# Notebook: nanobody edits against Valyl-tRNA synthetase modifier

Target, Valyl-tRNA synthetase modifier from Muldoonvirus (possibly one domain of it): MVKIVLGTILGLSLAMPATAKIYDPVMEENLKIARMFCVENSDCVNLLALELDDAYRKGKRLQGSDRPWNLNVNRQTKELTTLCDTAPNKQVCNVYRMKLLERFIEGLDGL

Starting nanobody, numbered sequentially from its first residue: QVQLQESGGGLVQPGGSLRLSCAASGTSFSSILMGWYRQAPGKERELVASITILGRTNYAESVEGRFTISRDNVKNTLYLQMNSLKPEDTAMYYCRDEVLGSWGQGTQVTVSS

A model of the two together, with the target as the first chain:
């Protein structure tokens, strides 16, 4: 995990403010959403946050693409439509599916 | 009540392989994030591997490269393929729904020469 290394690199008093170098507003939003599903389980939160980040970055990579905004959204919606079809708890799964779609759209919009 | 049922454990020699299965039923199985844990006698239960509904995986350092977590969303079944088994892999293995906190009863894996 390359990101772990950021906190350990300075043996001299070089001024790298720990919080400023670690702060990532995109990842903070992913973590906020993930905590809605994971109760006091940091491994759960971290892994869902990475999956939400994948959704955000998929949208971000399509920002400025030749395809119209609504076609990008419709394609992603279609890709996620069957995600929860076999989930035993479809209600919770569908809430998560909608969060994945929302993160994609936020990436697409540059938010 | 959720029913998580592990199977596939057993006795195997070092270097051998086993495939664990976890079948899920009931309305409390979220399927968003599933994990395998293990607990050796006298030790705390530890995460071995986890997998999200879209297939993102995470592995404990001690098993990375040797174990593979996978899931079949049609059957709501979680798998752990365990290769190159070592005596230190001996433990009770549990599947868990990480979002709902549900645990299976466990399946014993014993790696012994």
């Amino acid at each position: 995990m390359v990101k772990i290394v950021l906190g350990t690199i300075l043996g001299l008093s070089l001024a790298m403010p720990a919080t400023a170098k670690i702060y990532d507003p995109v990842m903070e939003e992913n973590l906020k959403i993930a905590r809605m599903f994971c109760v006091e389980n940091s491994d759960c939160v971290n892994l869902l946050a990475l999956e939400l980040d994948d959704a955000y970055r998929k949208g971000k990579r399509l920002q400025g693409s030749d395809r119209p905004w609504n076609l990008n959204v419709n394609r992603q919606t279609k890709e996620l439509t069957t995600l929860c079809d076999t989930a035993p708890n479809k209600q919770v799964c569908n809430v998560y599916r909608m969060k994945l779609l929302e993160r994609f759209i936020e990436g697409l919009d540059g938010l | 009540q959720v029913q998580l049922q592990e199977s596939g454990g057993g006795l195997v020699q070092p270097g051998g392989s086993l495939r664990l299965s976890c079948a899920a039923s009931g309305t409390s199985f979220s399927s968003i994030l599933m994990g395998w844990y293990r607990q050796a006698p006298g030790k705390e239960r530890e995460l071995v591997a986890s997998i999200t509904i879209l297939g993102r995986t995470n592995y404990a350092e001690s098993v990375e490269g040797r174990f593979t977590i996978s899931r079949d969303n049609v059957k709501n079944t979680l798998y752990l393929q365990m290769n190159s088994l070592k005596p230190e892999d001996t433990a009770m293995y549990y599947c868990r729904d990480e979002v709902l906190g549900s645990w299976g009863q466990g399946t014993q894996v014993t790696v012994s020469s």

Both the structures and the binding effects described here were computed from models, and no experiment has yet tested them.

## Trial 1: Gly26 to Arg, Ile53 to Tyr, Gly55 to Asp

Gly26 to Arg, Ile53 to Tyr and Gly55 to Asp, placed together in the starting design, were predicted to shift binding to the target unfavorably, and by a large margin. In CDR2, Ile53 had packed on the target's Leu83 and Tyr96, while Gly55 only brushed Glu51. Gly26, in CDR1, sat lightly against Pro88. The model found no trustworthy placement for the triple variant, so its new contacts could not be read. Asp55 would have brought a negative charge near Glu51, a possible handicap, but the three edits were not separated. The starting design remained the running best.

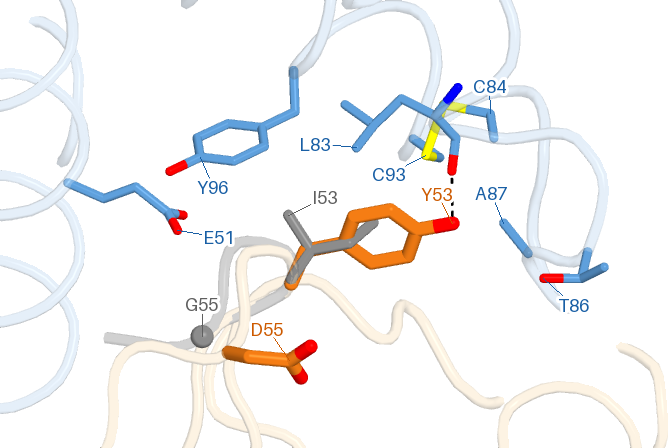
Close-up of Ile53 to Tyr and Gly55 to Asp, with the old side chains gray, the new ones orange and target residues including Glu51, Leu83 and Tyr96 blue. Throughout, dashed lines are the polar contacts of just the one model drawn; a bond that most other predictions lack is treated as absent in the text.

## Trial 2: Leu54 to Gly

Computed Leu54 to Gly vs. the running best; the predicted outcome was negative for binding. Leu54, in CDR2, had packed on the target's Glu51, Leu83 and Leu100, and its backbone had hydrogen-bonded to Glu51. Gly54 kept that backbone bond but lost all the packing, having no side chain to supply it. The lost nonpolar contact with Leu83 and Leu100 probably accounts for the decline. Leu54 stayed in the running best.

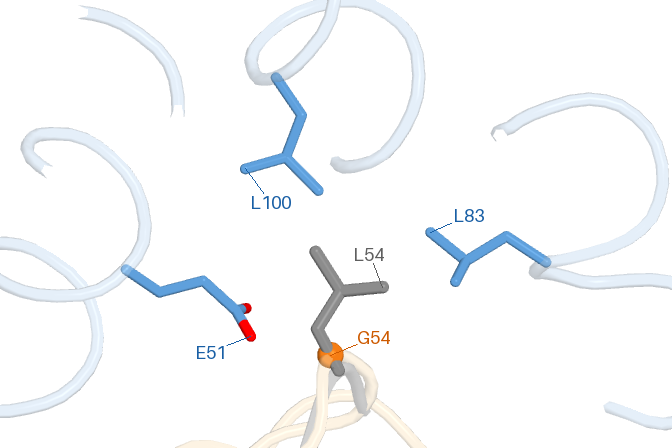
Close-up of Leu54 to Gly, with the target's Glu51, Leu83 and Leu100.

## Trial 3: Ile53 to Phe

In the Ile53 to Phe variant, the binder's modelled hold on the target was weaker. Ile53 had packed on the target's Leu83 and Tyr96; Phe53 kept Leu83 but lost Tyr96. Nearby in CDR1, the binder's Ile32 also lost its packing on Cys93. The larger, aromatic side chain may have suited this spot less well than the compact aliphatic one. The edit was set aside.

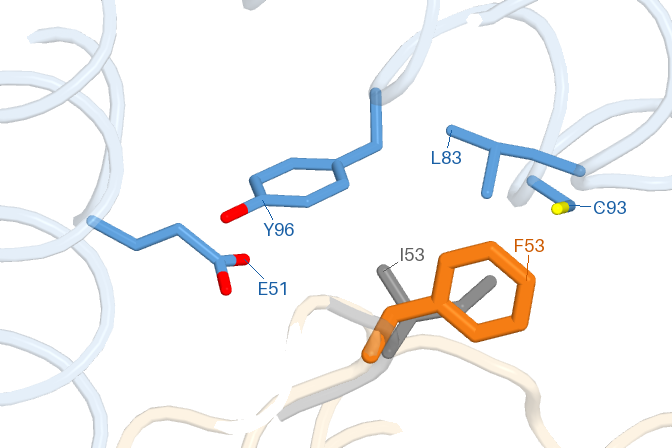
Close-up of Ile53 to Phe, with the target's Glu51, Leu83, Cys93 and Tyr96.

## Trial 4: Ile32 to Pro

Ile32 to Pro binding outlook: likely negative, by the model's estimate. Ile32, in CDR1, had packed on five target residues: Phe37, Leu48, Val92, Cys93 and Tyr96. Pro32 held only Leu48 and Tyr96. The binder's Ser30 gained packing on Ala87, which did not make up the difference. The smaller side chain probably gave up too much nonpolar contact. Ile32 was retained.

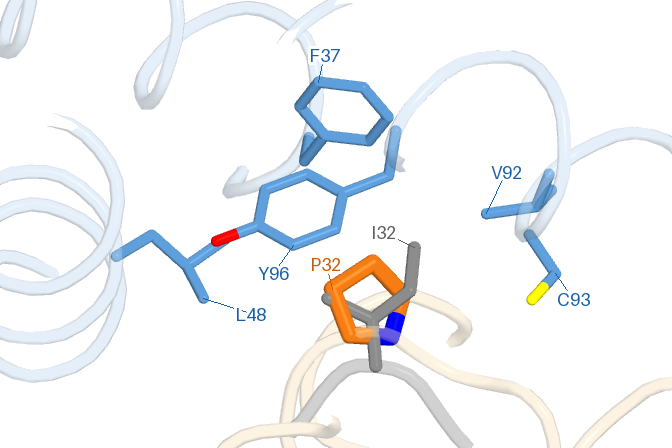
Close-up of Ile32 to Pro, with the target's Phe37, Leu48, Val92, Cys93 and Tyr96.

## Trial 5: Gly26 to Leu, Ser30 to Gly, Ile32 to Asp

Gly26 to Leu, Ser30 to Gly and Ile32 to Asp, when placed together in the running best, were predicted to shift binding unfavorably, again by a large margin. All three lie in CDR1. Gly26 and Ser30 had made only light contact with the target, whereas Ile32 was deeply engaged with its largely nonpolar patch. No reliable pose emerged for the variant. A charged Asp32 facing that patch is a plausible culprit, though the other two edits may have contributed. None was carried forward.

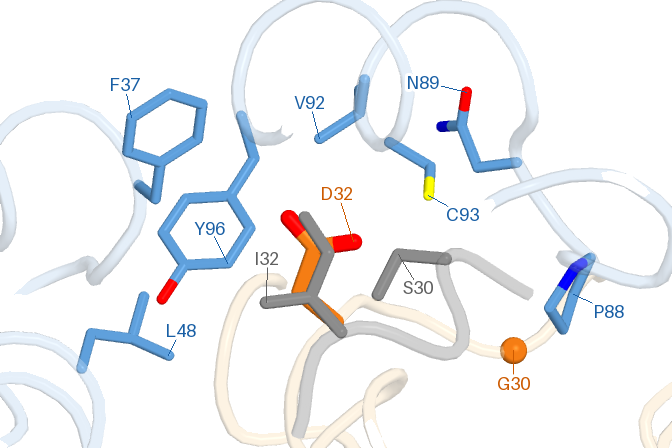
Close-up of Ile32 to Asp and Ser30 to Gly, with target residues including Phe37, Leu48, Val92 and Tyr96.

## Trial 6: Ser28 to Pro

Computed Ser28 to Pro vs. the running best; the predicted outcome was negative for binding. Ser28, in CDR1, had come only marginally close to the target's Asn89. Pro28 was no more involved, grazing Thr86 instead. Neither residue made a substantial contact, so the contacts do not explain the decline. Ser28 stayed.

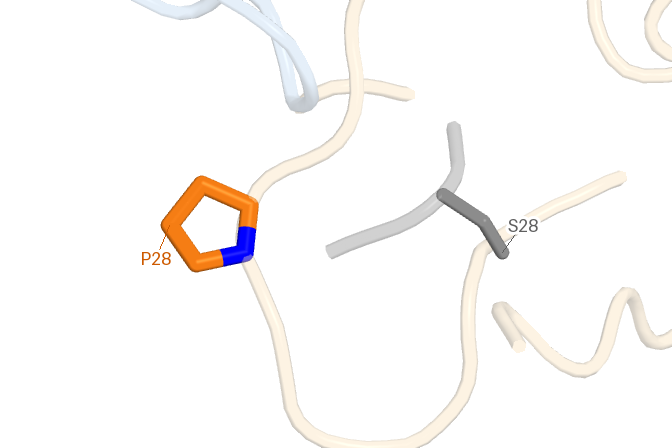
Close-up of Ser28 to Pro, with the old binder laid onto the new pose and no target residue near enough to be drawn.

## Trial 7: Phe29 to Asp

In the Phe29 to Asp variant, the binder's modelled hold on the target was stronger. Phe29, in CDR1, had packed on the target's Pro88 and shared a backbone-to-backbone hydrogen bond with Asn89. Asp29 preserved both. Its neighbors gained contacts, Ser30 packing on Val92 and Ser31 on Ala87. The bulky aromatic ring was evidently not needed here, and a smaller side chain may have let the neighboring residues engage. Asp29 entered the running best.

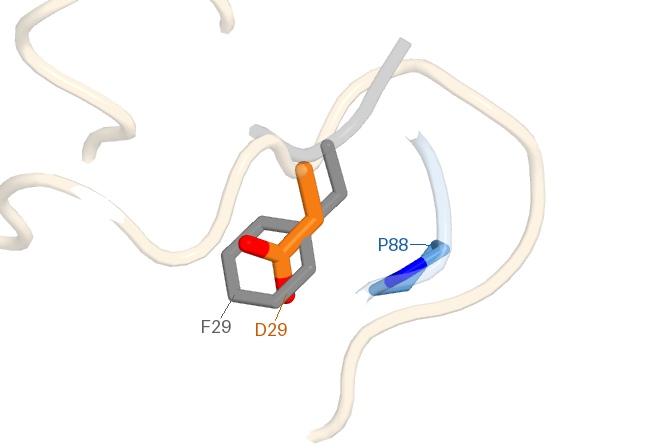
Close-up of Phe29 to Asp, with the target's Pro88.

## Trial 8: Ser30 to His, Ile32 to Thr, Leu54 to Met

Ser30 to His, Ile32 to Thr and Leu54 to Met binding outlook: likely negative, with a large predicted loss. Before the edits, Ser30 packed on the target's Val92, Ile32 covered its five-residue patch, and Leu54 combined packing on Glu51, Leu83 and Leu100 with a backbone hydrogen bond to Glu51. The triple variant gave no dependable pose. Thr32 is smaller and more polar than Ile32, which may have hurt, but the result cannot be assigned to any one edit. The running best kept all three original residues.

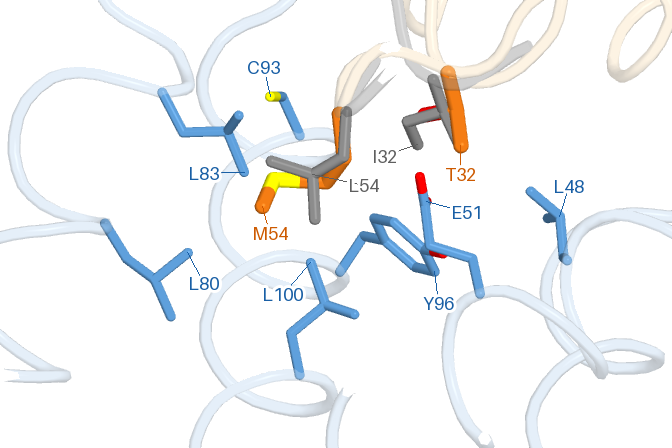
Close-up of Ile32 to Thr and Leu54 to Met, with target residues including Leu48, Glu51, Leu83, Tyr96 and Leu100.

## Trial 9: Ile32 to Lys

Ile32 to Lys, when placed in the running best, was predicted to shift binding to the target unfavorably, and strongly so. This was a single edit, so the loss belongs to position 32 alone. Ile32 had packed on the target's Phe37, Leu48, Val92, Cys93 and Tyr96; with Lys32, the model could not settle on a credible arrangement. A positive charge is probably poorly accommodated among these mainly nonpolar side chains. Ile32 was kept.

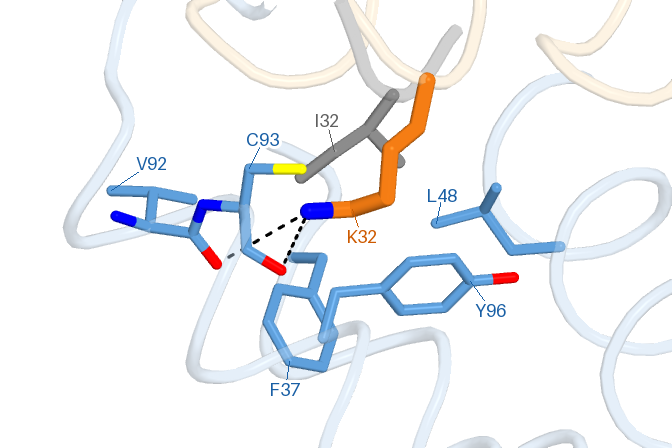
Close-up of Ile32 to Lys, with the target's Phe37, Leu48, Val92, Cys93 and Tyr96.

## Trial 10: Gly26 to Ser

Computed Gly26 to Ser vs. the running best; the predicted outcome was about flat for binding. Gly26, at the start of CDR1, had lightly touched the target's Pro88. Ser26 touched Pro88 and Asn89 just as lightly. A small side chain at the edge of the interface appeared to change little. With no clear gain, Gly26 stayed in the running best.

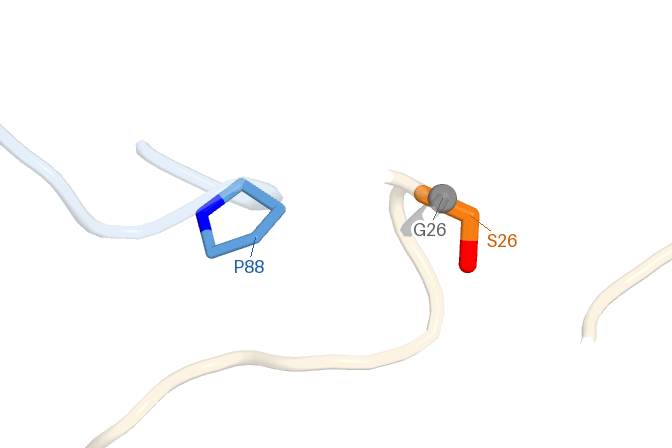
Close-up of Gly26 to Ser, with the target's Pro88.

## Trial 11: Leu33 to Val

In the Leu33 to Val variant, the binder's predicted hold on the target was stronger. Leu33, in CDR1, had packed on the target's Cys44, Leu47 and Leu48. Val33 kept Cys44 and Leu48 but let go of Leu47. The improvement therefore came despite a shorter contact list, and a possible reason is that the smaller aliphatic side chain fits this spot with less crowding. Val33 joined Asp29 in the running best.

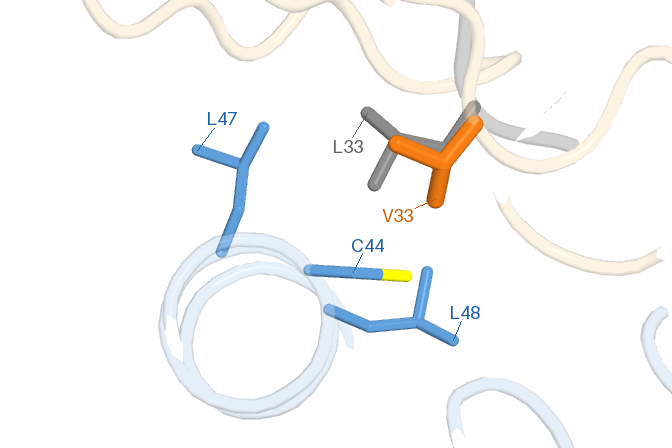
Close-up of Leu33 to Val, with the target's Cys44, Leu47 and Leu48.

## Trial 12: Val33 to Phe

Val33 to Phe binding outlook: likely negative, with a large predicted drop. Val33 had packed on the target's Cys44 and Leu48. Once Phe33 replaced it, the model no longer offered a pose firm enough to interpret. Phenylalanine is much larger than valine, so crowding is a reasonable inference. Val33 was retained.

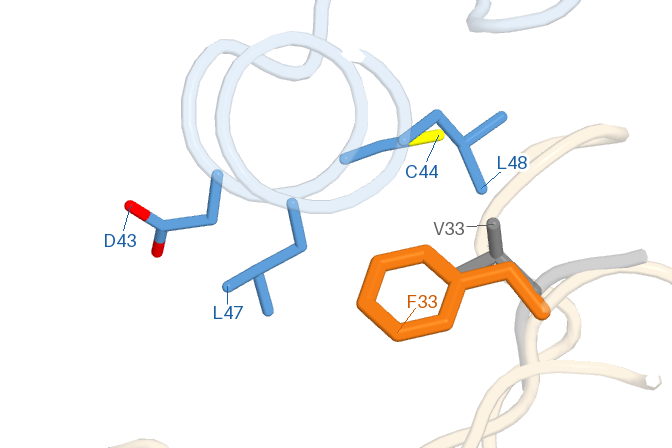
Close-up of Val33 to Phe, with the target's Asp43, Cys44, Leu47 and Leu48.

## Trial 13: Ser31 to Val, Ile53 to Leu, Glu98 to Leu

Ser31 to Val, Ile53 to Leu and Glu98 to Leu, when placed together in the running best, were predicted to shift binding to the target favorably. In CDR1, Ser31 had only skimmed the target's Ala87 and Pro88, whereas Val31 packed on Pro88. In CDR2, Leu53 kept Leu83 but lost Tyr96. In CDR3, Glu98 had hydrogen-bonded to Asn41 and packed on Cys44; Leu98 bonded to Asn41 through its backbone and packed on Asp43 and Cys44.

Elsewhere, the binder's Tyr37 gained a hydrogen bond to Asp43, while Thr27 lost a backbone bond to Asn89, Ser30 lost Val92 and Ile32 lost Phe37. Removing Glu98's negative charge from near Asp43 may have helped, but the trial did not isolate any edit's share. All three were carried forward.

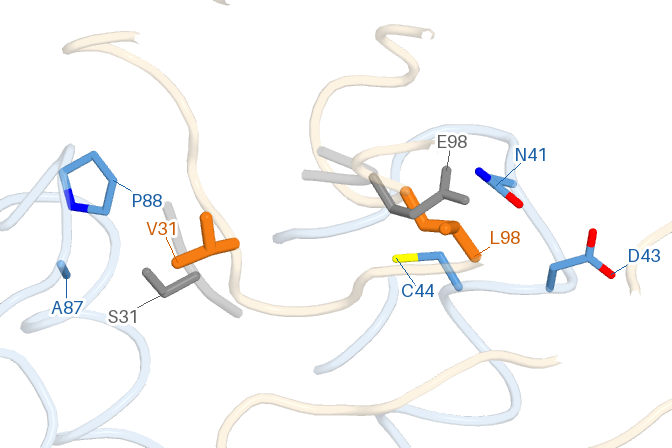
Close-up of Glu98 to Leu and Ser31 to Val, with the target's Asn41, Asp43, Cys44, Ala87 and Pro88.

## Trial 14: Gly55 to Pro

Computed Gly55 to Pro vs. the running best; the predicted outcome was negative for binding. Gly55, in CDR2, had barely met the target's Glu51, and Pro55 made no lasting contact at all. The larger changes were around it. Leu54 lost its backbone hydrogen bond to Glu51, and both Asn73's backbone bond to Thr86 and Asn76's side-chain bond to the Thr86 backbone disappeared. Ile32 gained Leu48, and Arg56 gained packing on Glu51 and Asp54. The lost hydrogen bonds probably outweighed these gains. Gly55 stayed.

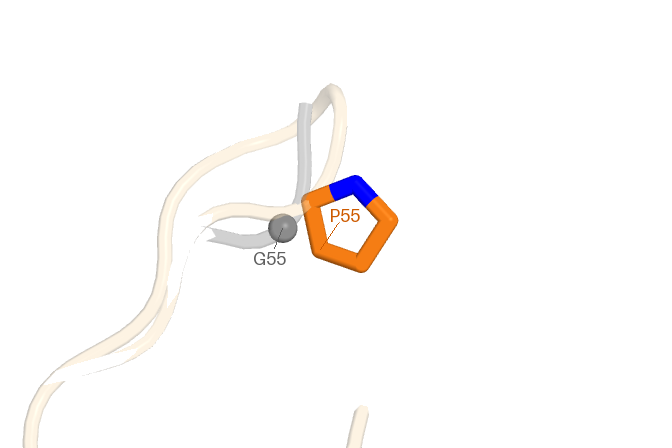
Close-up of Gly55 to Pro, with no target residue near enough to be drawn.

## Trial 15: Val31 to Pro, Leu53 to Phe, Gly55 to Tyr

In the Val31 to Pro, Leu53 to Phe and Gly55 to Tyr variant, the binder's modelled hold on the target was much weaker. Pro31 lost the packing Val31 had made on the target's Pro88. Phe53 kept Leu83 and added Cys93 and Tyr96, while Tyr55 touched Glu51 no more firmly than Gly55 had. Asp29 lost both its packing on Pro88 and its backbone bond to Asn89. Ile32 exchanged Val92 for Phe37 and Leu48, and Arg56 gained packing on Asp54. The weakened CDR1 contacts may explain the drop, but the edits' effects remain entangled. None was adopted.

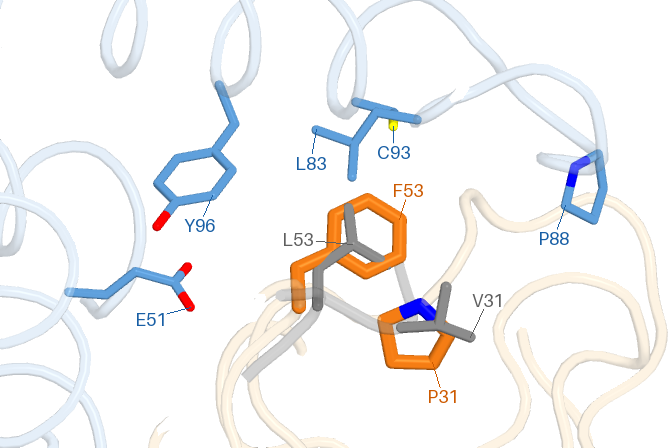
Close-up of Leu53 to Phe and Val31 to Pro, with the target's Glu51, Leu83, Pro88, Cys93 and Tyr96.

## Trial 16: Leu53 to Phe

Leu53 to Phe binding outlook: likely negative, according to the model. Phe53 kept Leu53's packing on the target's Leu83 and added Cys93 and Tyr96, while Ile32 gained Phe37 and Leu48. Against this, Asp29 lost its backbone bond to Asn89 and Leu54 lost Leu83. The extra aromatic contact evidently did not compensate, perhaps because the bulkier side chain disturbed its neighbors. Leu53 was retained.

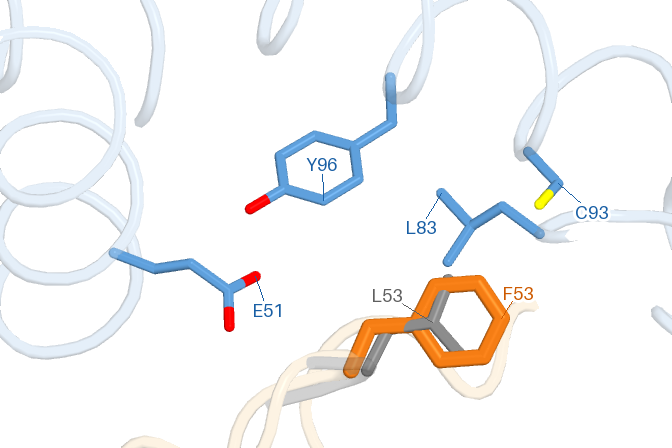
Close-up of Leu53 to Phe, with the target's Glu51, Leu83, Cys93 and Tyr96.

## Trial 17: Leu53 to Lys

Leu53 to Lys, when placed in the running best, was predicted to shift binding to the target unfavorably, by a large margin. Lys53 still packed on the target's Leu83 and added Cys93, but in CDR3 the binder's Val99 lost Phe37. A charged side chain is probably a poor partner for nonpolar Leu83, even when it lies close by. The running best did not change.

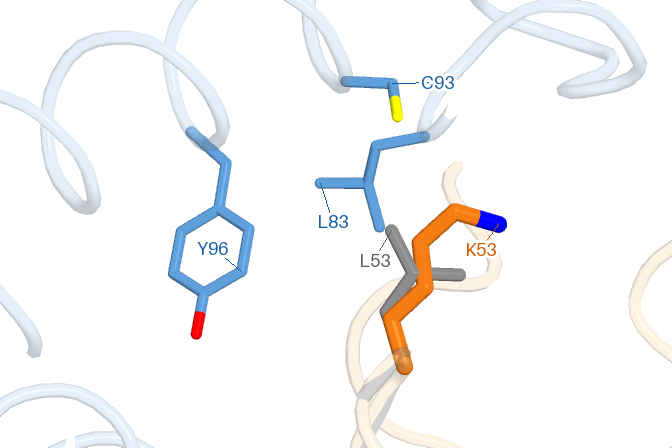
Close-up of Leu53 to Lys, with the target's Leu83, Cys93 and Tyr96.

## Trial 18: Asp29 to Ile

Computed Asp29 to Ile vs. the running best; the predicted outcome was roughly flat for binding. Ile29 retained the packing on the target's Pro88 and the backbone-to-backbone bond with Asn89. Thr27 gained a backbone bond to Asn89, and Ile32 gained Phe37 and Leu48, but Tyr37 lost its hydrogen bond to Asp43. Since charged and nonpolar side chains scored alike, a negative charge at position 29 does not seem essential. Asp29 stayed.

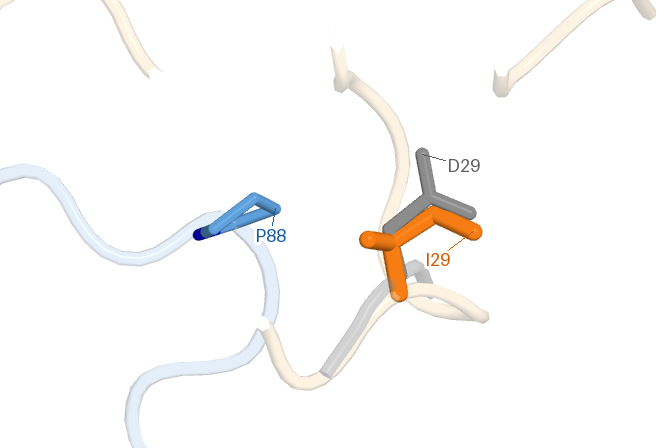
Close-up of Asp29 to Ile, with the target's Pro88.

## Trial 19: Leu98 to Met

In the Leu98 to Met variant, the binder's predicted hold on the target was essentially unchanged. Met98 reproduced Leu98's backbone bond to the target's Asn41 and its packing on Asp43 and Cys44. Ile32 gained Phe37 and Leu48, while Tyr37 lost its bond to Asp43. Both side chains are nonpolar and similar in size, which probably explains the near tie. Leu98 was kept.

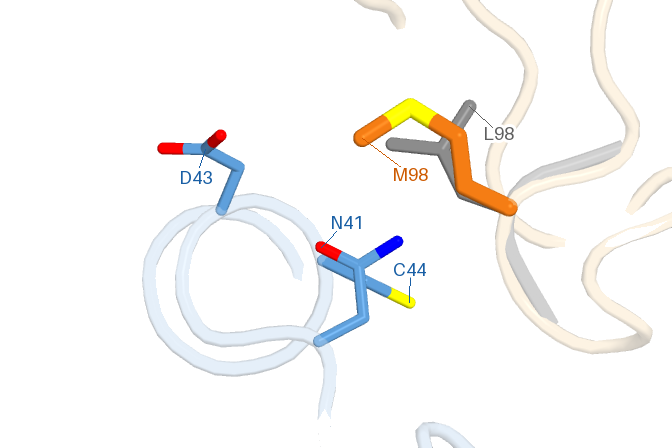
Close-up of Leu98 to Met, with the target's Asn41, Asp43 and Cys44.

## Final design

The overall best was the design from trial 13, carrying Asp29, Val31, Val33, Leu53 and Leu98. It was predicted to bind far better than the starting nanobody, with a confidently modelled interface.

Final nanobody: QVQLQESGGGLVQPGGSLRLSCAASGTSDSVIVMGWYRQAPGKERELVASITLLGRTNYAESVEGRFTISRDNVKNTLYLQMNSLKPEDTAMYYCRDLVLGSWGQGTQVTVSS

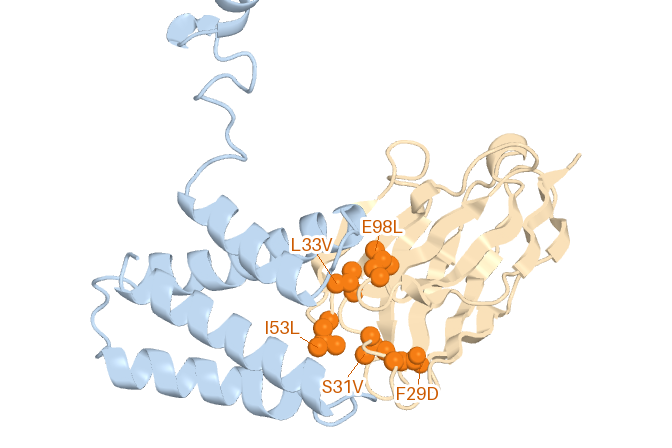
The whole final complex, with the target pale blue, the binder pale orange and the side chains that differ from the start shown as orange spheres.

## What this target wants from a binder

The predictions favor a nonpolar core. Position 32 is the clearest case: isoleucine facing the target's Val92 and Tyr96 was never improved upon. Proline and lysine each failed alone, and aspartate and threonine failed in company. Position 33 favors a small aliphatic side chain against Cys44 and Leu48, with valine ahead of leucine and phenylalanine far behind.

In CDR2, position 53 favors an aliphatic side chain against Leu83. Phenylalanine and lysine each did worse alone, though leucine and isoleucine were never compared in isolation. Leucine at 54 is worth keeping for its packing on Leu83 and Leu100, and glycine at 55 is safer than proline. Thr52, which hydrogen-bonds to Glu51, and Arg56, which forms a salt bridge with Asp54, were never edited, but both persist in the final model and seem sensible to preserve.

Around Pro88, position 29 tolerates aspartate or isoleucine, and the trials favored aspartate over phenylalanine. Valine at 31 and leucine at 98 arrived in a favorable group, so their separate value is unproven; methionine at 98 looks equivalent to leucine. At the margin, serine at 26 is tolerated, while proline at 28 is best avoided for reasons the contacts do not reveal.

The main things to avoid are charge in the nonpolar core, aromatic bulk at 33 or 53, and proline at 28, 32 or 55. A longer contact list is not a reliable guide either: phenylalanine at 53 gained contacts and still lost ground, while valine at 33 gave one up and improved the prediction.